Q: The target is the head-to-tail stopper from Rhodococcus hoagii: MVSGFTCKIWILRPRKLQSRYVTDADGTLDYSNPERIEVKPLVSVQPVSTTERGDNRTSTVTGWELTTPAGVDIPLLDIDRVEYAGMQFSVVGQPLRWPHPIRPEAVHHLEASLQLVTG

The starting antibody Fv, numbered sequentially along its heavy (H:) and light (L:) chains, is: VH: QVHLVQSGSELKKPGASVKVSCKASGYDFNDFPIKWVRQAPGQGLEWMGWILAQHNVPAYAQGFTGRFVFSLDTSVDTAFLEISSLKTEDTGIYYCATNATDDYSDYSSESIQYGVWGRGTLVTVSS VL: QSVLTQPPSASGTPGQSVNISCSGSSSNIGREAVYWYQQLPGTAPKLLIYRNNERPSGVPDRFSGSKSDTSASLAISGLRSEDEADYYCATGVDIGNGYLFGGGTKLTVL

Computed backbone of the complex, before any changes:
């Protein structure tokens, strides 16, 4: 059990727009009324500082990191948003699933880079 | 009850600085950003950005990345907007807002944007 | 192009219905929730509609919102003199671009 996993999050799954001919193409995704998927385990959501010259005089947050506890995976996709503390975050790139060190077919934990959707 | 209380009107000359305050109450200040909106005389609402008390993280709209600084004092649940090197075109009403709300029909955190507003602080910049 | 276009003015008489339009694009209204704010003269804006068509407690049901494709509309039925105000649509924009307000519509009630 790792301390620092205190963030309650929800996954916001966008809906595909109602295109008469959407097949395998990435259609336009609609985030206005997403499926809201509860994430039962608590996770870590932390800002990433960008500007450091070796001291702590000025920091600018440009990104965020989501990390799950050991042994925990969550159903997060690259098209999803994460809801935390009244804020929404988009996933940058793809979630990274790290293999379990003893059972490599199992997921040890998930990491995701996030960007705040401002509002 | 969620409230945002803003400081009173300011009359300034060009080149001066001003610091507008926005005191929050009725919710956990760390749970939601304080958002800033400008309204020039006779004009519409213009998004300036926000600051998140948790982690002390500001974000600025393009055009507000220079002379405009958001800051916080979490010991008194207060956000500040400081404008340096004031210009006459900085004249306007400056609002703070939050997503926090008293409204029970509100569906949790992802539904509300700018739910509660301060009354605004008029800043007048003239020679 | 991050612009939400509203008519600069609208008018009606007490008891009538009016619609206020808000035109955007696939990068804003087409994929993000739409909000509406009422600003009575000399006051701060007040949230009127959230998530396209939802009303906060205390907002009468004669105010309704809708959205189709890249446009949104605020409908006000049974107009009253106290509805005379400025009305703003707003939405988030795609990834990292912030929040976007429409130019506002001044509603005059005869």
């Amino acid at each position: 059990m790792v301390s620092g996993f205190t963030c309650k999050i929800w996954i916001l799954r966008p809906r595909k727009l109602q295109s008469r001919y959407v097949t395998d193409a990435d259609g336009t995704l609609d985030y206005s009324n997403p499926e809201r998927i509860e994430v039962k385990p608590l996770v870590s959501v932390q800002p990433v500082s960008t500007t450091e010259r070796g001291d702590n005089r000025t920091s600018t947050v440009t990104g965020w990191e989501l990390t799950t506890p050991a042994g925990v995976d969550i159903p997060l996709l690259d098209i999803d948003r994460v809801e935390y503390a009244g804020m929404q975050f988009s996933v940058v790139g793809q979630p990274l699933r790290w293999p379990h060190p003893i059972r490599p077919e199992a997921v040890h934990h998930l990491e995701a880079s996030l960007q705040l959707v401002t509002g | 009850q969620v409230h945002l209380v803003q400081s009173g009107s300011e009359l300034k000359k060009p080149g001066a600085s001003v610091k507008v305050s926005c005191k929050a109450s009725g919710y956990d200040f760390n749970d939601f950003p304080i958002k800033w909106v400008r309204q020039a005389p006779g004009q519409g609402l213009e998004w300036m950005g926000w600051i998140l008390a948790q982690h002390n993280v500001p974000a600025y709209a393009q055009g507000f990345t220079g002379r405009f600084v958001f800051s916080l004092d979490t010991s008194v649940d207060t956000a500040f907007l400081e404008i340096s090197s004031l210009k006459t075109e900085d004249t306007g009403i400056y609002y703070c807002a939050t997503n926090a709300t008293d409204d029970y029909s509100d569906y949790s955190s992802e539904s509300i944007q700018y739910g509660v507003w301060g009354r605004g602080t008029l800043v007048t910049v003239s020679s | 192009q991050s612009v939400l276009t509203q008519p600069p003015s609208a008018s009606g008489t007490p008891g009538q219905s009016v619609n206020i339009s808000c035109s955007g694009s696939s990068s804003n209204i087409g994929r993000e929730a739409v909000y509406w704010y009422q600003q009575l003269p000399g006051t701060a804006p007040k949230l009127l509609i959230y998530r396209n068509n939802e009303r906060p407690s205390g907002v009468p049901d004669r105010f309704s919102g809708s959205k189709s494709d890249t446009s949104a509309s605020l409908a006000i039925s049974g107009l009253r003199s106290e509805d005379e105000a400025d009305y703003y649509c707003a939405t988030g924009v795609d990834i990292g671009n912030g929040y976007l307000f429409g130019g506002g519509t001044k509603l005059t009630v005869l």

A: All structures and outcomes here come from a prediction model, and real binding may differ.

Q: The first candidate changes H:Ser109 to Gly and H:Glu110 to Asp in CDR-H3. The serine has no stable target contact, while the glutamate forms a salt bridge with the target's Arg36 and lies against its like-charged Glu83. What happens?

A: Predicted binding is about unchanged. Both new residues only graze Arg36, and the salt bridge is gone. Less repulsion from Glu83 may offset that loss. The starting design remains the running best.

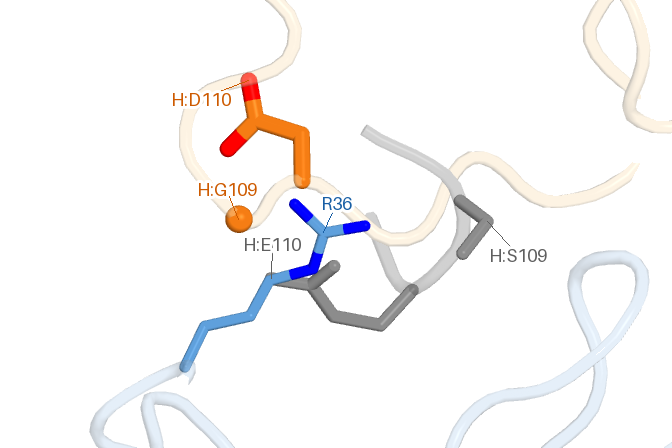
H:Ser109 to Gly and H:Glu110 to Asp near the target's Arg36, with old side chains gray, new ones orange and target residues blue. In every panel, a dashed line is a polar contact in that particular model; a bond that most other predictions lack is treated as absent in the text.

Q: What about H:Asp31 to Pro in CDR-H1, where the aspartate just brushes the target's Ala85?

A: It ranks higher and becomes the running best. The proline rests against Ala85 and the pose shifts: H:Ser111 meets the target's Gly86 and L:Ile95 its Val117, while H:Glu110 loses its salt bridge. A rigid, nonpolar ring probably suits this uncharged target loop, though the shift may contribute too.

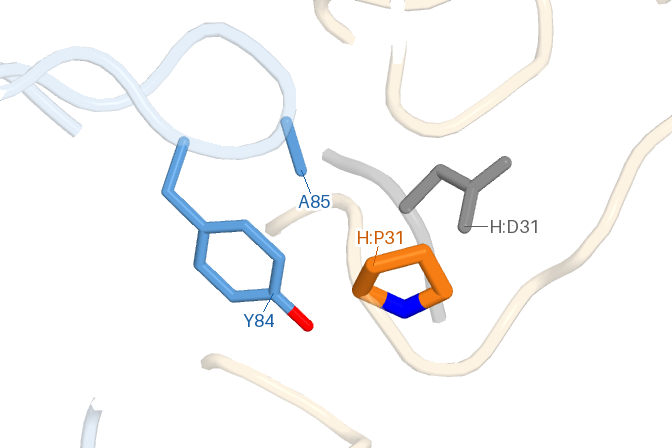
H:Asp31 to Pro beside the target's Tyr84 and Ala85.

Q: Next come H:Leu52 to Glu and H:Ser111 to Thr. The leucine, in CDR-H2, lies against the target's Trp64 and Met87. The serine, in CDR-H3, hydrogen bonds with its Glu83, Gly86 and Gln88.

A: This is a better predicted binder, and both mutations are carried forward. The glutamate keeps the leucine's partners, and the threonine stays against Gly86 without the serine's hydrogen bonds. H:Trp50 now reaches Met87, and H:His55 gives up Trp64 while gaining a hydrogen bond to the target's Gln46. CDR-H2 may be better seated, but neither mutation can be credited alone.

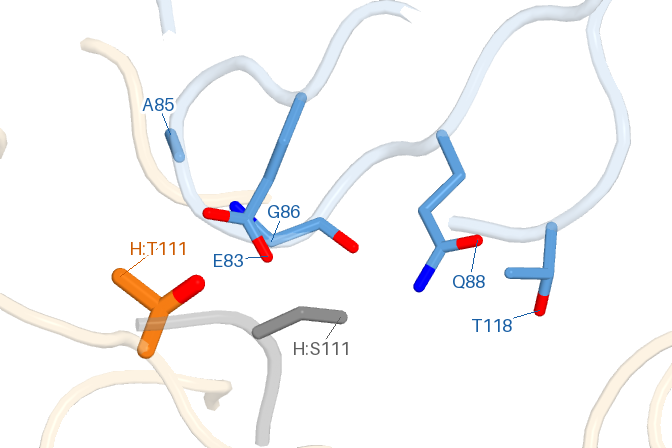
H:Ser111 to Thr among the target's Glu83, Gly86 and Gln88.

Q: In CDR-L1, L:Gly30 lightly touches the target's Asp30. How does L:Gly30 to Lys fare?

A: It ranks about level with the running best and is not kept. The lysine settles against the target's Leu17, with no salt bridge to Asp30. Neighboring L:Arg31 reaches the target's Thr28, but L:Asn52 loses a hydrogen bond to its Ser32 backbone, so gains and losses may cancel.

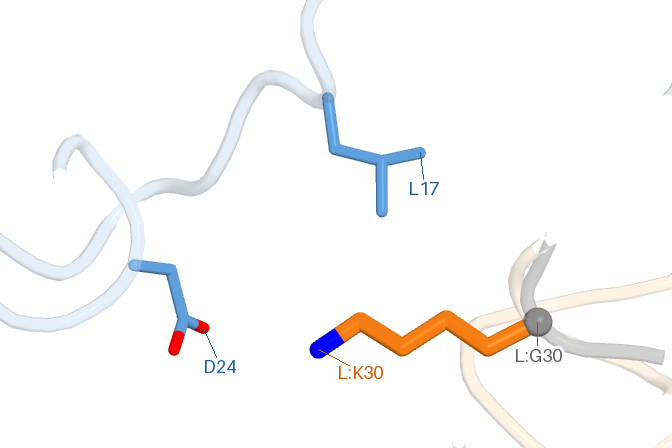
L:Gly30 to Lys with the target's Leu17 and Asp24.

Q: And H:Glu110 to Gln, now that the glutamate only skims the target's Arg36?

A: Computed binding stays about the same, and the glutamate remains. Glutamine makes equally faint contact. With the salt bridge already gone, the charge here seems to matter little.

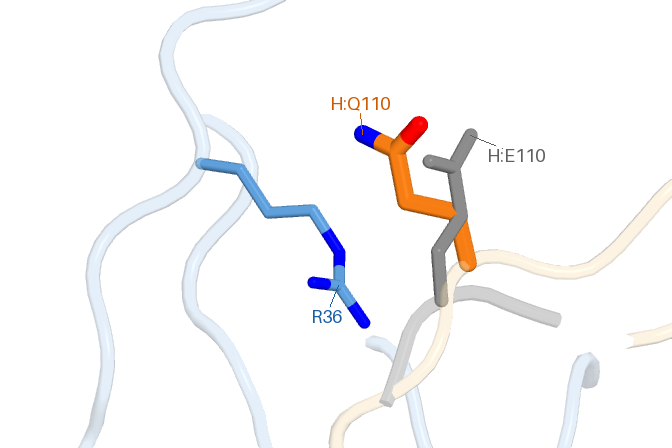
H:Glu110 to Gln near the target's Arg36.

Q: Another candidate pairs L:Arg31 to Val with L:Val93 to Ser. The arginine leans on the target's Tyr31, makes backbone hydrogen bonds with Tyr31 and Ser32, and sits near the like-charged Arg81. The valine, in CDR-L3, grazes the target's Val117.

A: Predicted binding is essentially unchanged, so neither is adopted. L:Val31 keeps the backbone bonds and lies against the target's Asp30, while L:Ser93 has no lasting contact. The hold at L:31 probably depends mainly on its backbone.

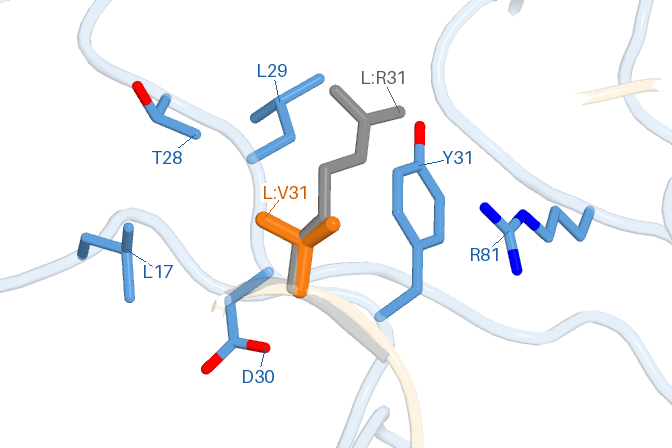
L:Arg31 to Val near the target's Asp30, Tyr31 and Arg81.

Q: What of H:Glu52 to Asp with L:Arg51 to Leu? The glutamate rests on the target's Trp64 and Met87, and the arginine, in CDR-L2, brushes its Ser32 and Asn33.

A: The candidate ranks far lower and is dropped. No reliable pose emerges, so new contacts cannot be read. Aspartate may bring its charge against a greasy patch with less hydrocarbon than leucine or glutamate offers, but the light-chain mutation could also be responsible.

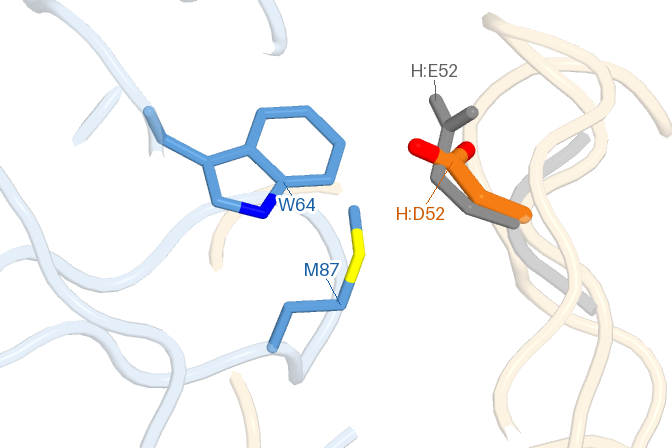
H:Glu52 to Asp, overlaid on the earlier pose, with the target's Trp64 and Met87.

Q: Back at L:Gly30, with its faint contact to the target's Asp30, what does a mutation to Ser do?

A: It scores about even with the running best, and glycine stays. The serine only skims the target's Leu17 and Asp30. L:Asn97 gains contact with the target's Leu116, while H:Asn99 and L:Asn52 lose hydrogen bonds. As with lysine, a side chain here appears to add little.

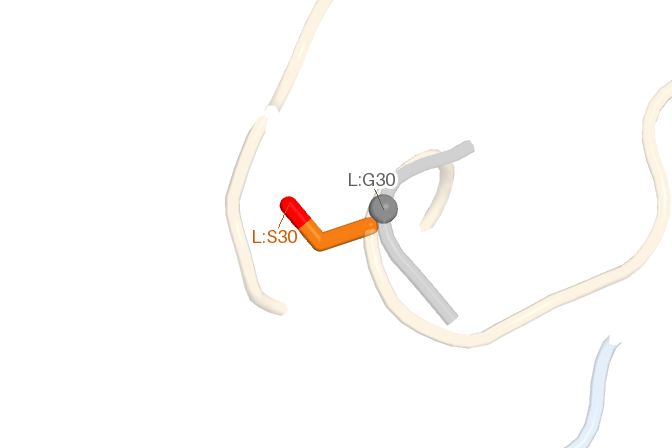
L:Gly30 to Ser, with no target residue close enough to draw.

Q: Now H:Glu52 to Asp, again at the target's Trp64 and Met87, comes with L:Gly92 to Glu. That CDR-L3 glycine lightly touches the target's Thr118.

A: Computed binding goes down sharply, with no dependable pose, and the candidate is discarded. Aspartate is common to both steep drops, which makes it the likelier cause. It never appears alone, though, and a glutamate replacing glycine could crowd the interface by itself.

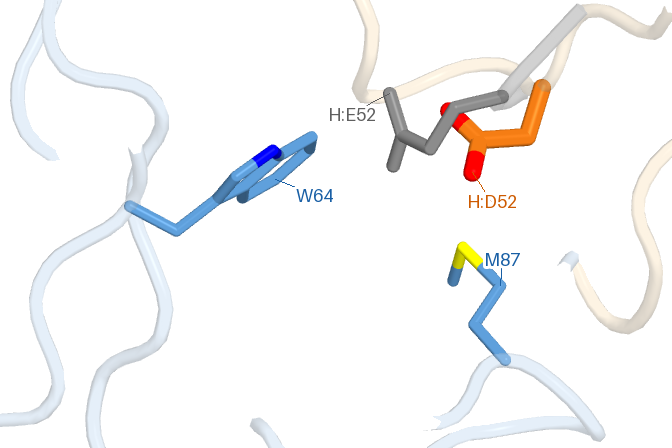
H:Glu52 to Asp, superimposed on the earlier pose beside the target's Trp64 and Met87.

Q: How about H:Pro31 to Glu with H:His55 to Phe? The proline sits against the target's Tyr84 and Ala85. The histidine, in CDR-H2, contacts its Gln46 and Pro47 and hydrogen bonds to Gln46.

A: The rank hardly moves, and the running best stands. The pose shifts, and H:Glu31 makes a backbone hydrogen bond with the target's Gly86. Phenylalanine cannot hydrogen bond to Gln46, but covers Gln46, Pro47 and Trp64. These new contacts plausibly make up for the old ones.

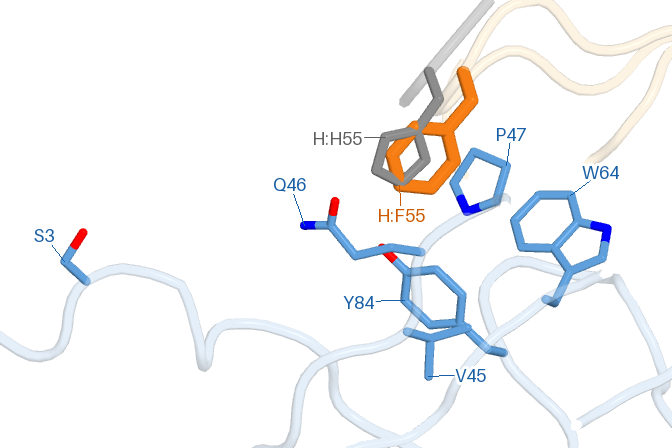
H:His55 to Phe among the target's Gln46, Pro47 and Trp64.

Q: Suppose H:Pro31, against the target's Tyr84 and Ala85, changes to Arg, along with H:Ser108 to Lys. That CDR-H3 serine grazes the target's Lys8 and Trp10.

A: Predicted binding is reduced, so both are left behind. The arginine just brushes Ala85, the lysine skims the target's Arg36, and H:Asn99 and L:Asn52 lose hydrogen bonds. Losing proline's contacts without a replacement may hurt, as may adding positive charge near Lys8 and Arg36.

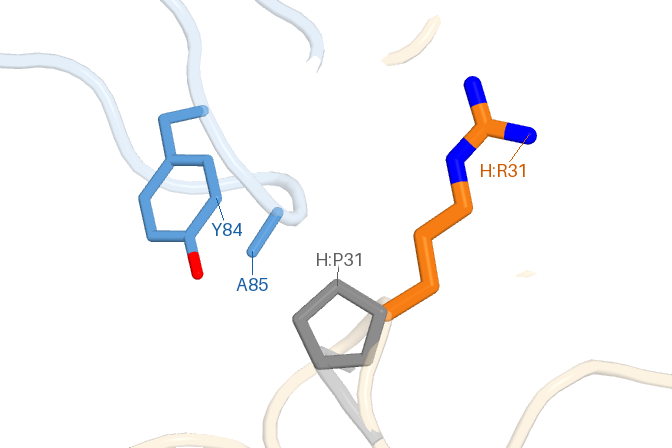
H:Pro31 to Arg beside the target's Tyr84 and Ala85.

Q: Next are H:Trp50 to Tyr and L:Arg31 to Leu. The tryptophan spans the target's Met87, Leu116 and Gly119, and the arginine has its Tyr31 contact and backbone bonds to the target's Tyr31 and Ser32.

A: This one scores below the running best and is not kept. Tyrosine holds Leu116 and Gly119 but misses Met87, and H:Val57 loses the target's Pro47. Leucine preserves the backbone bonds. Since valine was tolerated at L:31, the smaller ring at H:50 is the more probable cause.

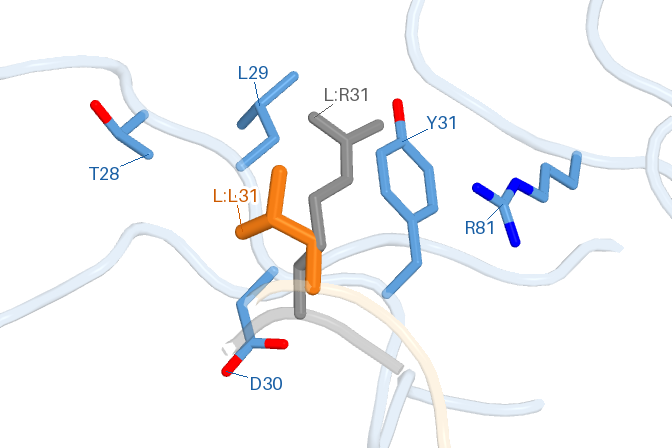
L:Arg31 to Leu near the target's Asp30, Tyr31 and Arg81.

Q: In CDR-L3, L:Asn97 makes only light contact with the target's Leu116 and Val117. What follows from L:Asn97 to Gly?

A: Computed binding goes up, making this the new running best. The glycine forms a backbone-to-backbone hydrogen bond with Val117, and neighboring L:Gly96 does likewise with Leu116. Removing the side chain probably lets the loop lie along the target's terminal strand and pair with it.

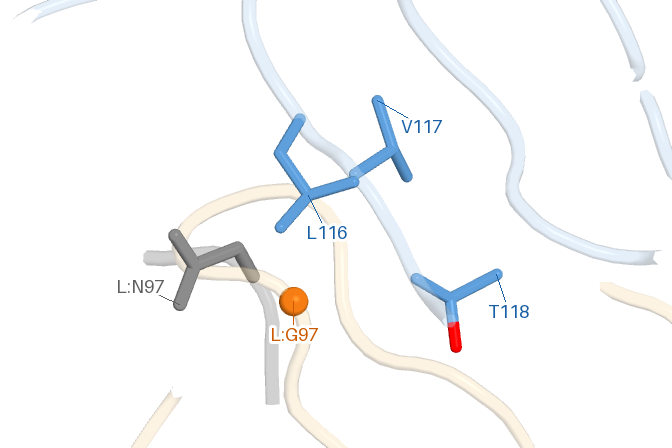
L:Asn97 to Gly alongside the target's Leu116, Val117 and Thr118.

Q: What about H:Lys35 to Gln with H:His55 to Leu? The lysine hydrogen bonds to the backbone of the target's Gly119, and the histidine bonds to its Gln46 and rests on Pro47.

A: It is a much poorer predicted binder, without a trustworthy pose, and is set aside. Gly119 ends the target sequence shown, so glutamine may forfeit an attraction to the terminal carboxylate. Leucine also lacks the flat ring shared by histidine and phenylalanine. Either loss could explain the drop.

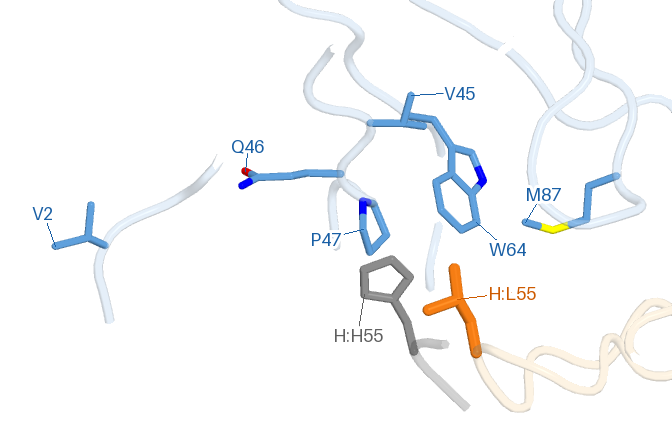
H:His55 to Leu with the target's Gln46, Pro47 and Trp64.

Q: Then H:His55, at the target's Gln46 and Pro47, changes to Phe, together with H:Tyr104 to Asp. The tyrosine, in CDR-H3, has no consistent target contact.

A: Predicted binding is about unchanged, and neither is retained. Phenylalanine again trades the hydrogen bond for contact with the target's Trp64, while the aspartate stays clear of the target. Either aromatic ring seems to serve at H:55.

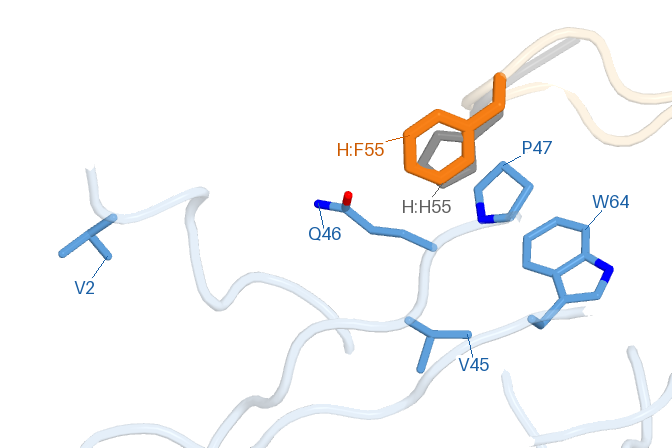
H:His55 to Phe near the target's Val45, Gln46, Pro47 and Trp64.

Q: And H:Pro31 to Arg with L:Gly97 to Ser? The proline lies on the target's Tyr84 and Ala85, and the glycine pairs with its Val117 backbone.

A: The candidate scores far below the running best and is dropped. Arginine only grazes the target's Ala85 and Gly86. Serine touches Leu116 but loses the Val117 bond, and H:Asn99 exchanges its bonds to the target's Ala85 and Gly119 for one to Gly86. Both mutations remove contacts gained earlier, so both probably contribute.

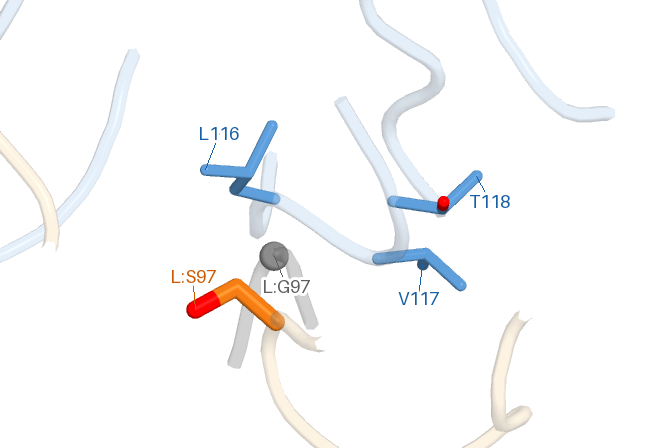
L:Gly97 to Ser alongside the target's Leu116, Val117 and Thr118.

Q: Which design is best overall?

A: The one carrying H:Asp31 to Pro, H:Leu52 to Glu, H:Ser111 to Thr and L:Asn97 to Gly. It ranks far higher than the start, with moderate confidence in its predicted interface: VH: QVHLVQSGSELKKPGASVKVSCKASGYDFNPFPIKWVRQAPGQGLEWMGWIEAQHNVPAYAQGFTGRFVFSLDTSVDTAFLEISSLKTEDTGIYYCATNATDDYSDYSSETIQYGVWGRGTLVTVSS VL: QSVLTQPPSASGTPGQSVNISCSGSSSNIGREAVYWYQQLPGTAPKLLIYRNNERPSGVPDRFSGSKSDTSASLAISGLRSEDEADYYCATGVDIGGGYLFGGGTKLTVL

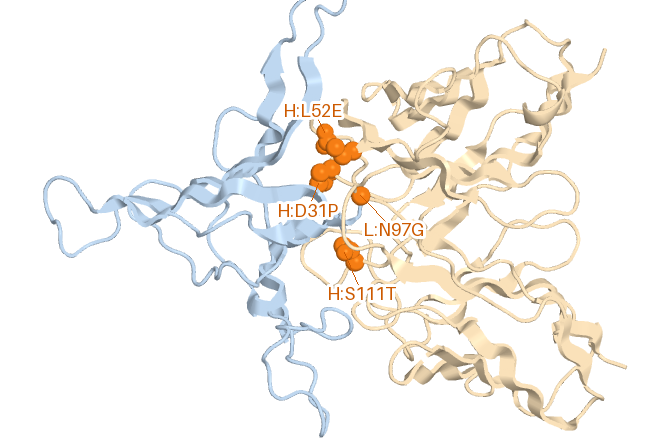
The final complex, with the target pale blue, the binder pale orange and side chains that differ from the start as orange spheres.

Q: What does this target want from a binder?

A: The predictions favor backbone pairing with the target's Leu116 to Thr118, supplied by glycines at L:96 to L:98, with H:Lys35 and H:Asn99 bonding to its Gly119. Over the target's Tyr84 to Met87 and nearby Trp64, they favor proline at H:31, a broad tryptophan at H:50 and glutamate at H:52, which arrived together with H:Thr111. An aromatic ring at H:55 suits the target's Gln46 and Pro47. L:31 holds the target's Tyr31 and Ser32 mainly through its backbone, beside a salt bridge from L:Glu32 to the target's Arg81.

The substitutions at L:30 and H:110 make little difference. The predictions disfavor a side chain at L:97 and, on evidence from paired mutations only, aspartate at H:52, arginine at H:31, a smaller ring at H:50, and replacing H:Lys35 with glutamine while H:55 loses its ring.